# A nanobody against an Actinoplanes anti-anti-sigma factor

This site on an anti-anti-sigma factor from Actinoplanes poses a mixed chemical problem. A strand offers backbone hydrogen bonds, a nearby helix presents proline and leucine, and arginines and acidic side chains lie around both. A binder has to cover the nonpolar surface without burying charges that lack partners.

Target sequence: MASPSSPRTDSGGPARPASAAVRLRPLEITVLRHPLGVRLRGEVDLATVPRLEPVLELLLDAPGDVVVDLGGVTFLDVGGGRALARTALLLRPTGRQVHLRAASPFVCRVLFLLGWADLFVLPEPA

Starting nanobody: EVQLVESGGGVVQPGGSLRLSCVASRITVSSSVMAWYRQTPGNQRDWLATITSGGRLAYADSVKGRFTVSRDNAKNTVYLQMNSLRPEDTALYYCRDLYTEYWGQGTLVTVSS

In silico complex, binder last:
């Protein structure tokens, strides 16, 4: 079976959770209209970013702030964080912000440690 | 409610070609983000390709150079041109409008000698 998300041969990194996607790097993307944005489910990393980037670029071409719903995100690495940070940086000159929704404590910590948390409007504490 | 109808599947020999069609209603494909997926029994749907409203394209590594996504805005249709088909391309193929979570019936492609 030819899977486009086949695991990388060197992806034996022990930090990735064993899930239904252990042999695949699934990322489901839903584009949101009201408010404008994306909802992400799965893993946002170097292997899955190529399918996300064209959608993030679409958000640059539309007016207004954007939402990135991270409630379904199970893993985020530096590549994934960079893609989101780049979007926020590209929107900033026009006064537009990226609002993160439902980010887990893990995802928030990753963005903080990478130094990119300040680029986003973060979710309010419950 | 969005309706997407995939067609063009069939049986083809290895090395052959097929063109799949996805006819949309209640959305305009030129202003949407359209993607193709495939699924084999017992597995998740695999992403293959995306075309955005701006015309940006992305492909999964497993199909780059063999598959091409395009659209015909007058017919409100997205295509998947599949060349150099292999037995591992045998699957049920779906198109999807990324603004919805709708999944249609798909169209079956069988690559066998």
């Amino acid at each position: 079976m030819a899977s486009p998300s086949s695991p990388r041969t060197d992806s034996g990194g022990p930090a990735r959770p064993a899930s239904a996607a252990v042999r695949l790097r699934p990322l489901e993307i839903t584009v949101l209209r009201h408010p404008l944005g994306v909802r992400l489910r799965g893993e946002v990393d170097l292997a899955t970013v190529p399918r996300l980037e064209p959608v993030l670029e679409l958000l640059l071409d539309a007016p207004g702030d954007v939402v990135v719903d991270l409630g379904g995100v199970t893993f985020l690495d530096v590549g994934g964080g960079r893609a989101l940070a780049r979007t926020a940086l590209l929107l900033r000159p026009t006064g537009r912000q990226v609002h993160l929704r439902a980010a887990s404590p893990f995802v928030c910590r990753v963005l903080f440690l990478l130094g990119w948390a300040d680029l986003f409007v973060l979710p309010e504490p419950a | 409610e969005v309706q997407l109808v995939e067609s063009g599947g069939g049986v083809v020999q290895p090395g052959g070609s097929l063109r799949l069609s996805c006819v949309a209603s209640r959305i305009t494909v030129s202003s949407s983000v359209m993607a193709w997926y495939r699924q084999t029994p017992g597995n998740q749907r695999d992403w293959l390709a995306t075309i955005t409203s701006g015309g940006r394209l992305a492909y999964a590594d497993s199909v780059k150079g063999r598959f091409t996504v395009s659209r015909d805005n007058a017919k409100n249709t997205v295509y998947l041109q599949m060349n150099s088909l292999r037995p591992e391309d045998t699957a049920l193929y779906y198109c999807r409008d990324l603004y919805t979570e709708y999944w249609g019936q798909g169209t079956l492609v069988t690559v066998s000698s």

Every structure and binding judgment here comes from computation, not experiment.

At the start, the binder's CDR3 meets the target strand, while CDR2 and framework Trp47 face the helix. Each trial makes one or more swaps in the reference, the best binder so far, and they carry forward only if the variant becomes the new reference.

## The strand and the helix

Trial 1 combines Ser31Asn, Ser53Gly and Tyr99Glu. The serines graze target Arg33 and Leu58 respectively, and Tyr99 rests against target Val31 and Arg33. The variant is predicted to be a far worse binder than the reference. It finds no reliable pose, so no single swap can be blamed.

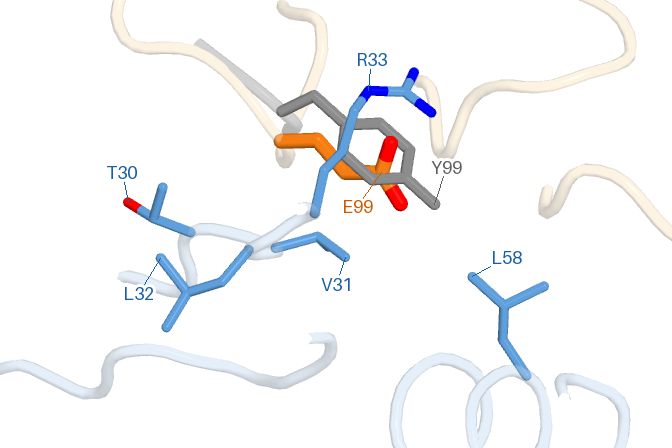
Tyr99Glu overlaid on the earlier pose, with the old side chain gray, the new one orange, and target residues including Val31 and Arg33 blue. The close-ups each come from a single predicted structure, whose polar contacts are dashed; the text counts only contacts that most of the models share.

Trial 2 makes Ser53Tyr, Gly54Thr and Ala58Gly. Ser53 grazes target Leu58, Gly54 has no steady partner, and Ala58 sits against target Pro54. Following these swaps, the target is expected to be bound far better, and the variant becomes the reference. Tyr53 and Thr54 both cover target Leu58, and Thr54 hydrogen-bonds to target Asp61. In the shifted pose, binder Trp47, Thr50 and Thr52 gain helix contacts, perhaps because Gly58 permits a closer approach.

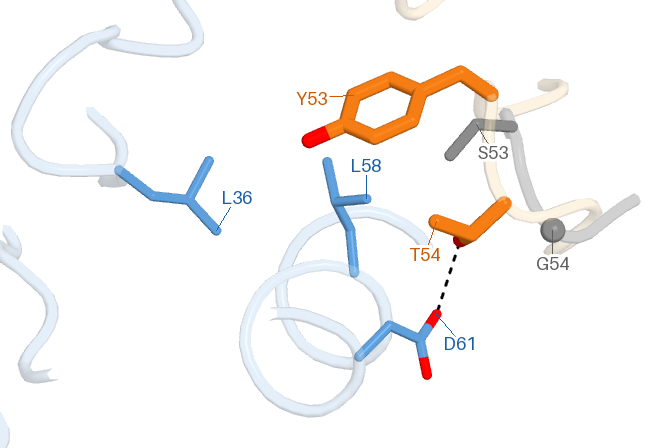
Gly54Thr and Ser53Tyr beside target Leu36, Leu58 and Asp61.

## The CDR2 margin and CDR1

Trial 3 makes Leu57Ile, where the leucine only brushes target Pro54. My read is a probable gain in predicted affinity, and Ile57 joins the reference. It touches the target just as lightly, while binder Gln44 moves from target Pro26 to Arg25. These contacts do not explain the gain.

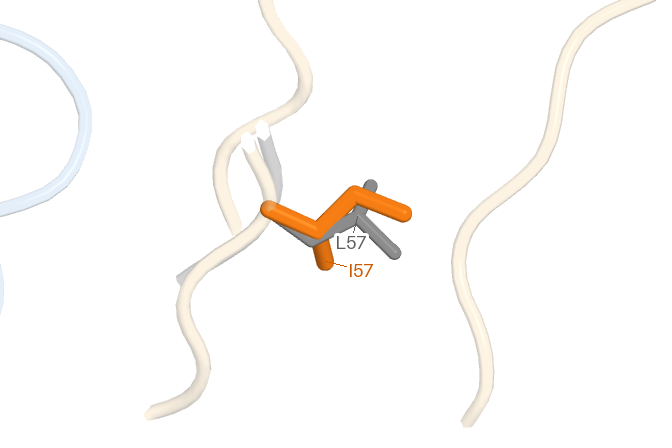
Leu57Ile, with no target residue close enough to draw.

Trial 4 makes Ser32Thr at a CDR1 position without steady target contact. The computed verdict is greatly reduced binding. Thr32 has no partner either, but the pose shifts: binder Gln44 leaves target Arg25, and binder Arg56 forms a salt bridge with target Glu57. The added methyl may disturb the loop itself.

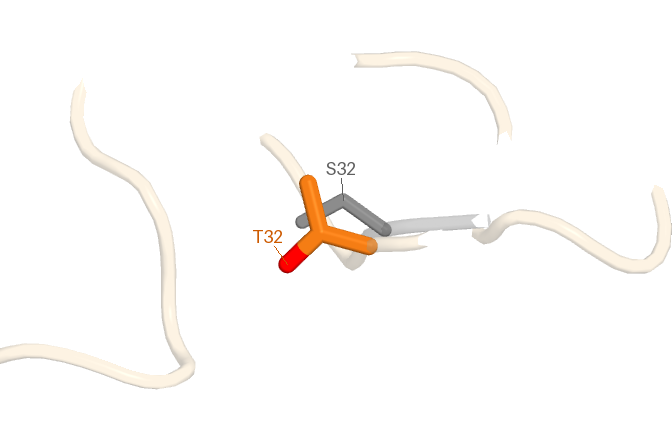
Ser32Thr, with no target residue near enough to appear.

Trial 5 makes Val33Phe, replacing a side chain that lies against target Val31. Carrying it, the binder is severely impaired in predicted binding. No dependable pose emerges, suggesting too little room for an aromatic ring.

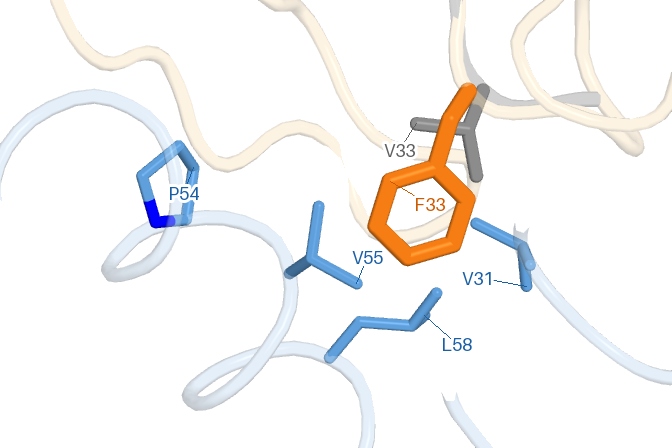
Val33Phe overlaid on the earlier pose, with target Val31, Pro54, Val55 and Leu58.

## Between strand and helix

Trial 6 makes Leu98Phe. Leu98 touches target Val31 and shares a backbone hydrogen bond with it. The variant is modelled as a worse binder than the reference. Phe98 keeps that bond and also reaches target Ile29 and Val55, but the pose moves. Accommodating the ring may cost more than the added contact returns.

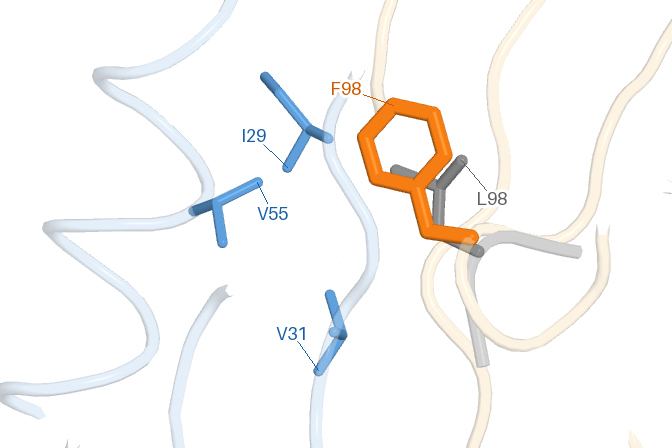
Leu98Phe with target Ile29, Val31 and Val55.

Trial 7 combines Thr54Ile, Ile57Ala and Leu98Met. Thr54 contacts target Leu58 and Asp61, Ile57 brushes target Pro54, and Leu98 pairs with target Val31. After these swaps, the target is expected to be bound far worse. Ile54 keeps its packing but cannot hydrogen-bond to Asp61, Ala57 loses contact, and Met98 packs against target Ile29 while keeping the backbone bond. The missing hydroxyl is one plausible cause.

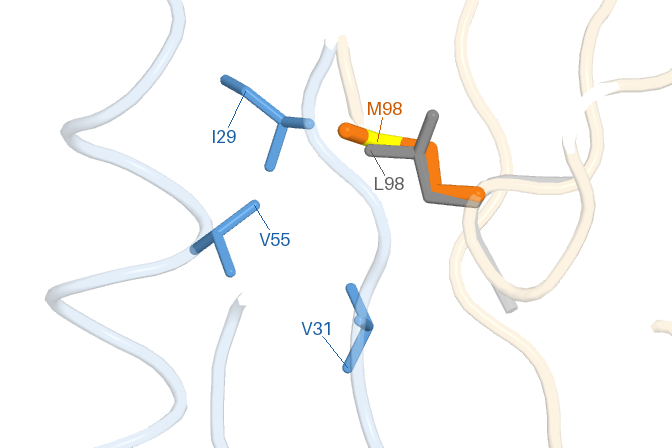
Leu98Met with target Ile29, Val31 and Val55.

Trial 8 makes Gly58Ala, restoring the starting residue where glycine scarcely meets target Pro54. I read this as a probable large loss in predicted affinity. Ala58 presses on Pro54, the pose shifts, and binder Thr54 loses its hold on target Asp61. One methyl seems enough to misalign CDR2, which suggests that Gly58 contributes to the gain in trial 2.

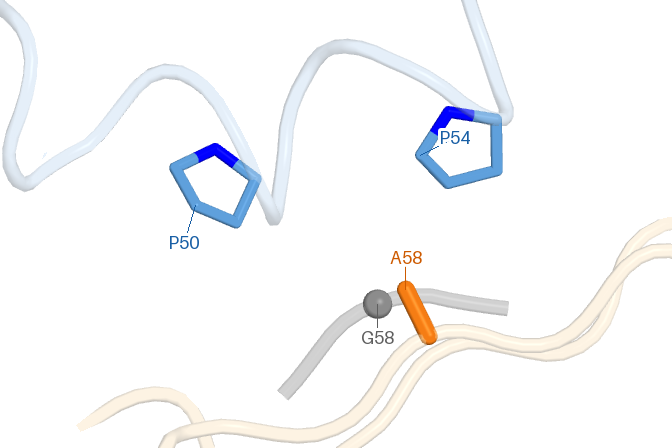
Gly58Ala beside target Pro50 and Pro54.

Trial 9 makes Tyr99Val, where the ring lies against target Val31 and Arg33. The computed verdict is improved binding, and Val99 enters the reference. Valine keeps both contacts. The backbone of binder Ser31 gains a hydrogen bond to target Arg33, and binder Glu101 a salt bridge to target Arg41, while binder Arg96 loses its bond to target Ile29. The compact side chain probably lets the loops settle more favorably.

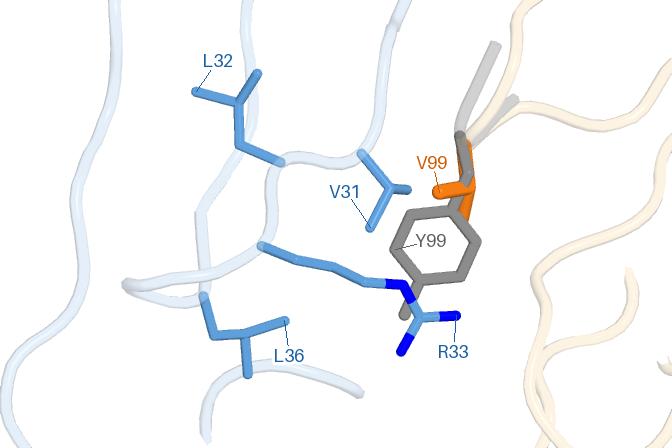
Tyr99Val with target Val31, Leu32, Arg33 and Leu36.

## Along the helix face

Trial 10 combines Val33Leu, Thr54Ser and Arg56Gly. Val33 meets target Val31, and Thr54 meets target Leu58 and Asp61. Arg56 lies along target Pro54 and Glu57 and forms a salt bridge with Asp61. With these swaps, the binder is greatly impaired in predicted binding. It has no reliable pose, and either crowding at position 33 or trimming CDR2 could be responsible.

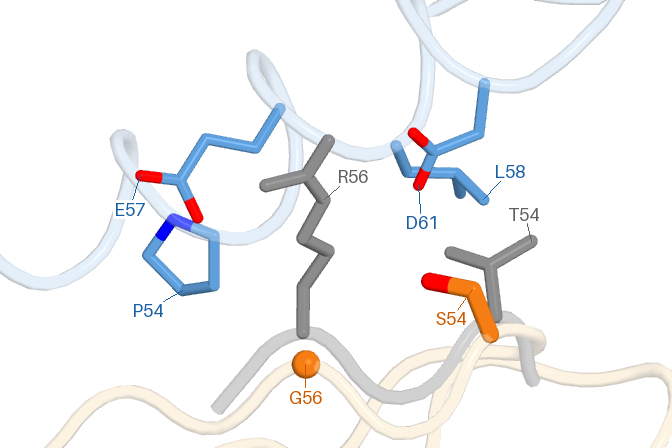
Arg56Gly and Thr54Ser overlaid on the earlier pose, with target Pro54, Glu57, Leu58 and Asp61.

Trial 11 makes Thr52Glu, where threonine rests on target Leu58. The variant is predicted to be a far worse binder than the reference. It cannot be placed with confidence, plausibly because the carboxylate would sit against nonpolar surface near target Glu57.

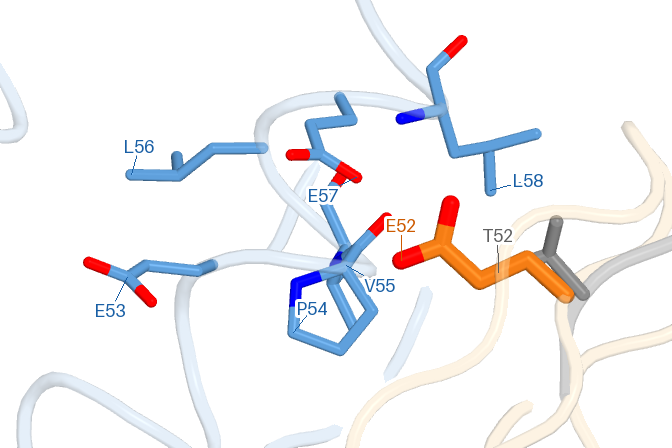
Thr52Glu overlaid on the earlier pose, with target residues Glu53 through Leu58.

Trial 12 makes Thr54His. The threonine touches target Leu58 and hydrogen-bonds to target Asp61. Following this swap, the target is expected to be bound far worse. His54 touches both residues but makes no hydrogen bond, and binder Arg56 slips off target Pro54. As in trial 7, this points to a need for a small, well-placed donor.

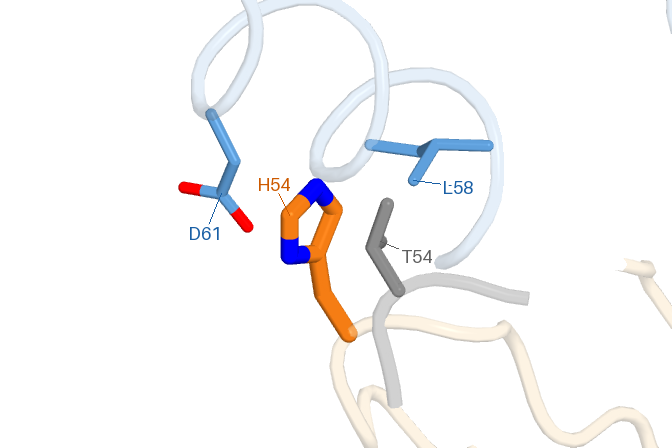
Thr54His beside target Leu58 and Asp61.

Trial 13 combines Arg56Asp, Ile57Ala and Leu98Val. Arg56 pairs with target Asp61, Ile57 grazes target Pro54, and Leu98 bonds to the backbone of target Val31. My read is probably a large drop in computed affinity. No convincing pose remains. Charge reversal beside target Glu57 and Asp61 is a likely contributor, though it is not tested alone.

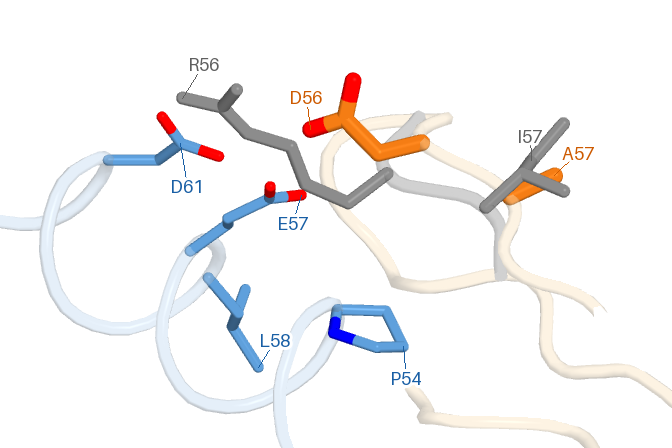
Arg56Asp and Ile57Ala overlaid on the earlier pose, with target Pro54, Glu57, Leu58 and Asp61.

Trial 14 makes Ile57Tyr at the glancing contact with target Pro54. The computed verdict is essentially unchanged binding, so Ile57 stays. Tyr57 hardly touches the target either, which may be why its bulk is tolerated. Elsewhere, binder Arg45 and Trp103 meet target Val22, while binder Glu101 nears the like charge of target Glu28.

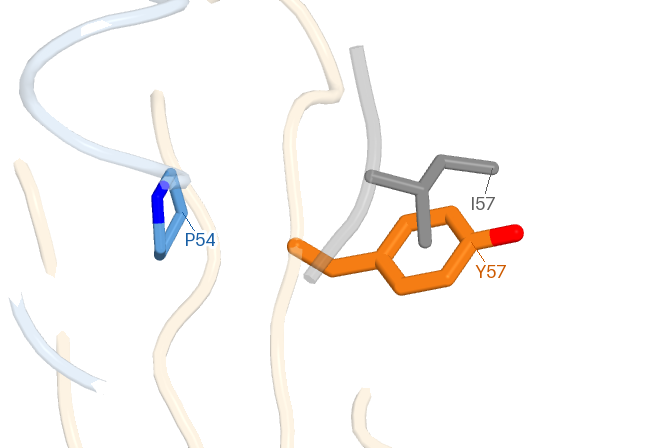
Ile57Tyr near target Pro54.

Trial 15 makes Gly58Leu, where glycine just skims target Pro54. Carrying leucine, the binder is severely impaired in modelled binding. It has no trustworthy pose, consistent with the lack of room inferred from alanine.

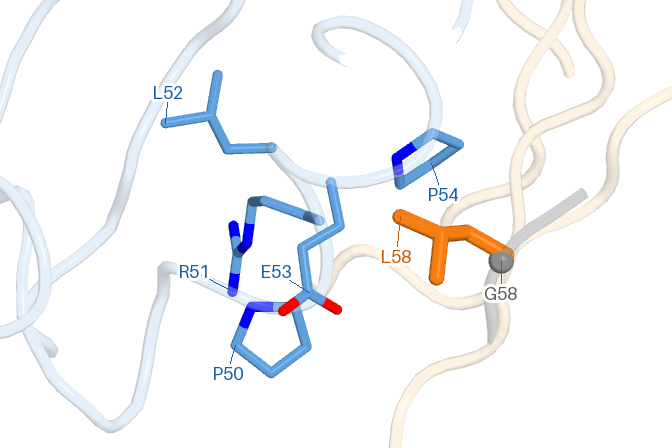
Gly58Leu overlaid on the earlier pose, with target residues Pro50 through Pro54.

## The charged borders

Trial 16 combines Thr54Ser, Ile57Leu and Glu101Asp. Thr54 contacts target Leu58 and Asp61, Ile57 brushes target Pro54, and Glu101 engages target Thr30, Arg39 and Arg41. The variant is predicted to bind far worse than the reference. Ser54 keeps the Asp61 bond but loses Leu58, and Leu57 undoes trial 3. Asp101 holds Thr30 but loses both arginine salt bridges and sits near target Glu28. Aspartate may be too short, although all three swaps could contribute.

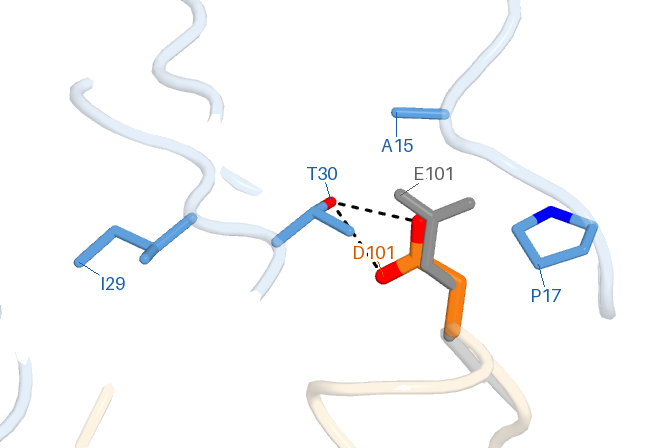
Glu101Asp, with the old binder overlaid on the new pose, near target Ala15, Pro17, Ile29 and Thr30.

Trial 17 makes Tyr53Arg, Val99Phe and Glu101Gly. Tyr53 covers target Leu58, Val99 meets target Val31 and Arg33, and Glu101 bridges target Arg39 and Arg41. After these swaps, the target is expected to be bound far worse. No reliable pose is found. Removing an acid and adding an arginine may suit this arginine-rich surface poorly, but the effects cannot be separated.

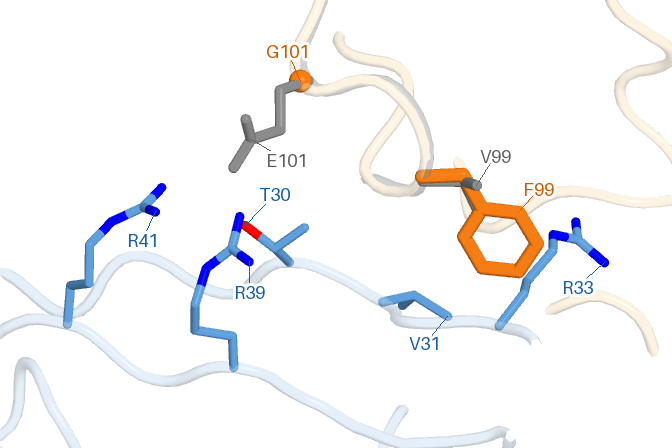
Val99Phe and Glu101Gly overlaid on the earlier pose, with target Thr30, Val31, Arg33, Arg39 and Arg41.

Trial 18 makes Tyr53Glu, replacing the ring on target Leu58. My read is a probable loss in predicted affinity. Glu53 still touches Leu58 and adds a salt bridge to target Arg33. That pair may not repay the cost of desolvating a charge and giving up aromatic packing.

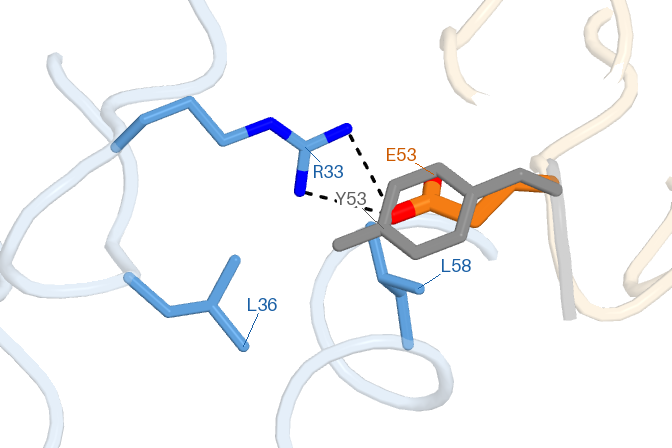
Tyr53Glu with target Arg33, Leu36 and Leu58.

## The whole interface

The best design comes from trial 9 and carries Ser53Tyr, Gly54Thr, Leu57Ile, Ala58Gly and Tyr99Val. It is predicted to bind far better than the start, with a confidently modelled interface.

Final sequence: EVQLVESGGGVVQPGGSLRLSCVASRITVSSSVMAWYRQTPGNQRDWLATITYTGRIGYADSVKGRFTVSRDNAKNTVYLQMNSLRPEDTALYYCRDLVTEYWGQGTLVTVSS

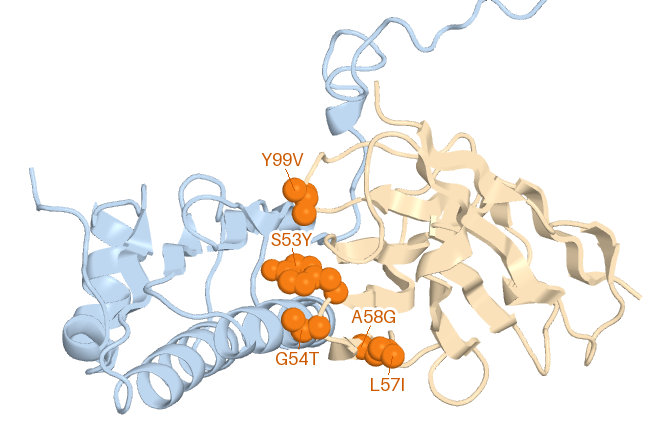
The final complex, with the target pale blue, the binder pale orange, and side chains that differ from the start as orange spheres.

On the helix, the predictions favor covering target Leu58 with uncharged side chains, here binder Thr52, Tyr53 and Thr54. Target Asp61 is best met by the Thr54 hydroxyl and the charge of binder Arg56. Binder position 58 favors glycine opposite target Pro54, while position 57 accepts isoleucine or tyrosine.

On the strands, they favor backbone pairing between binder Leu98 and target Val31, compact nonpolar residues at binder positions 33 and 99, and a glutamate at 101 that reaches target Arg39 and Arg41. They argue against added bulk at binder positions 32, 33, 58 and 98, acids at 52 and 53, and losing the hydrogen bond at 54.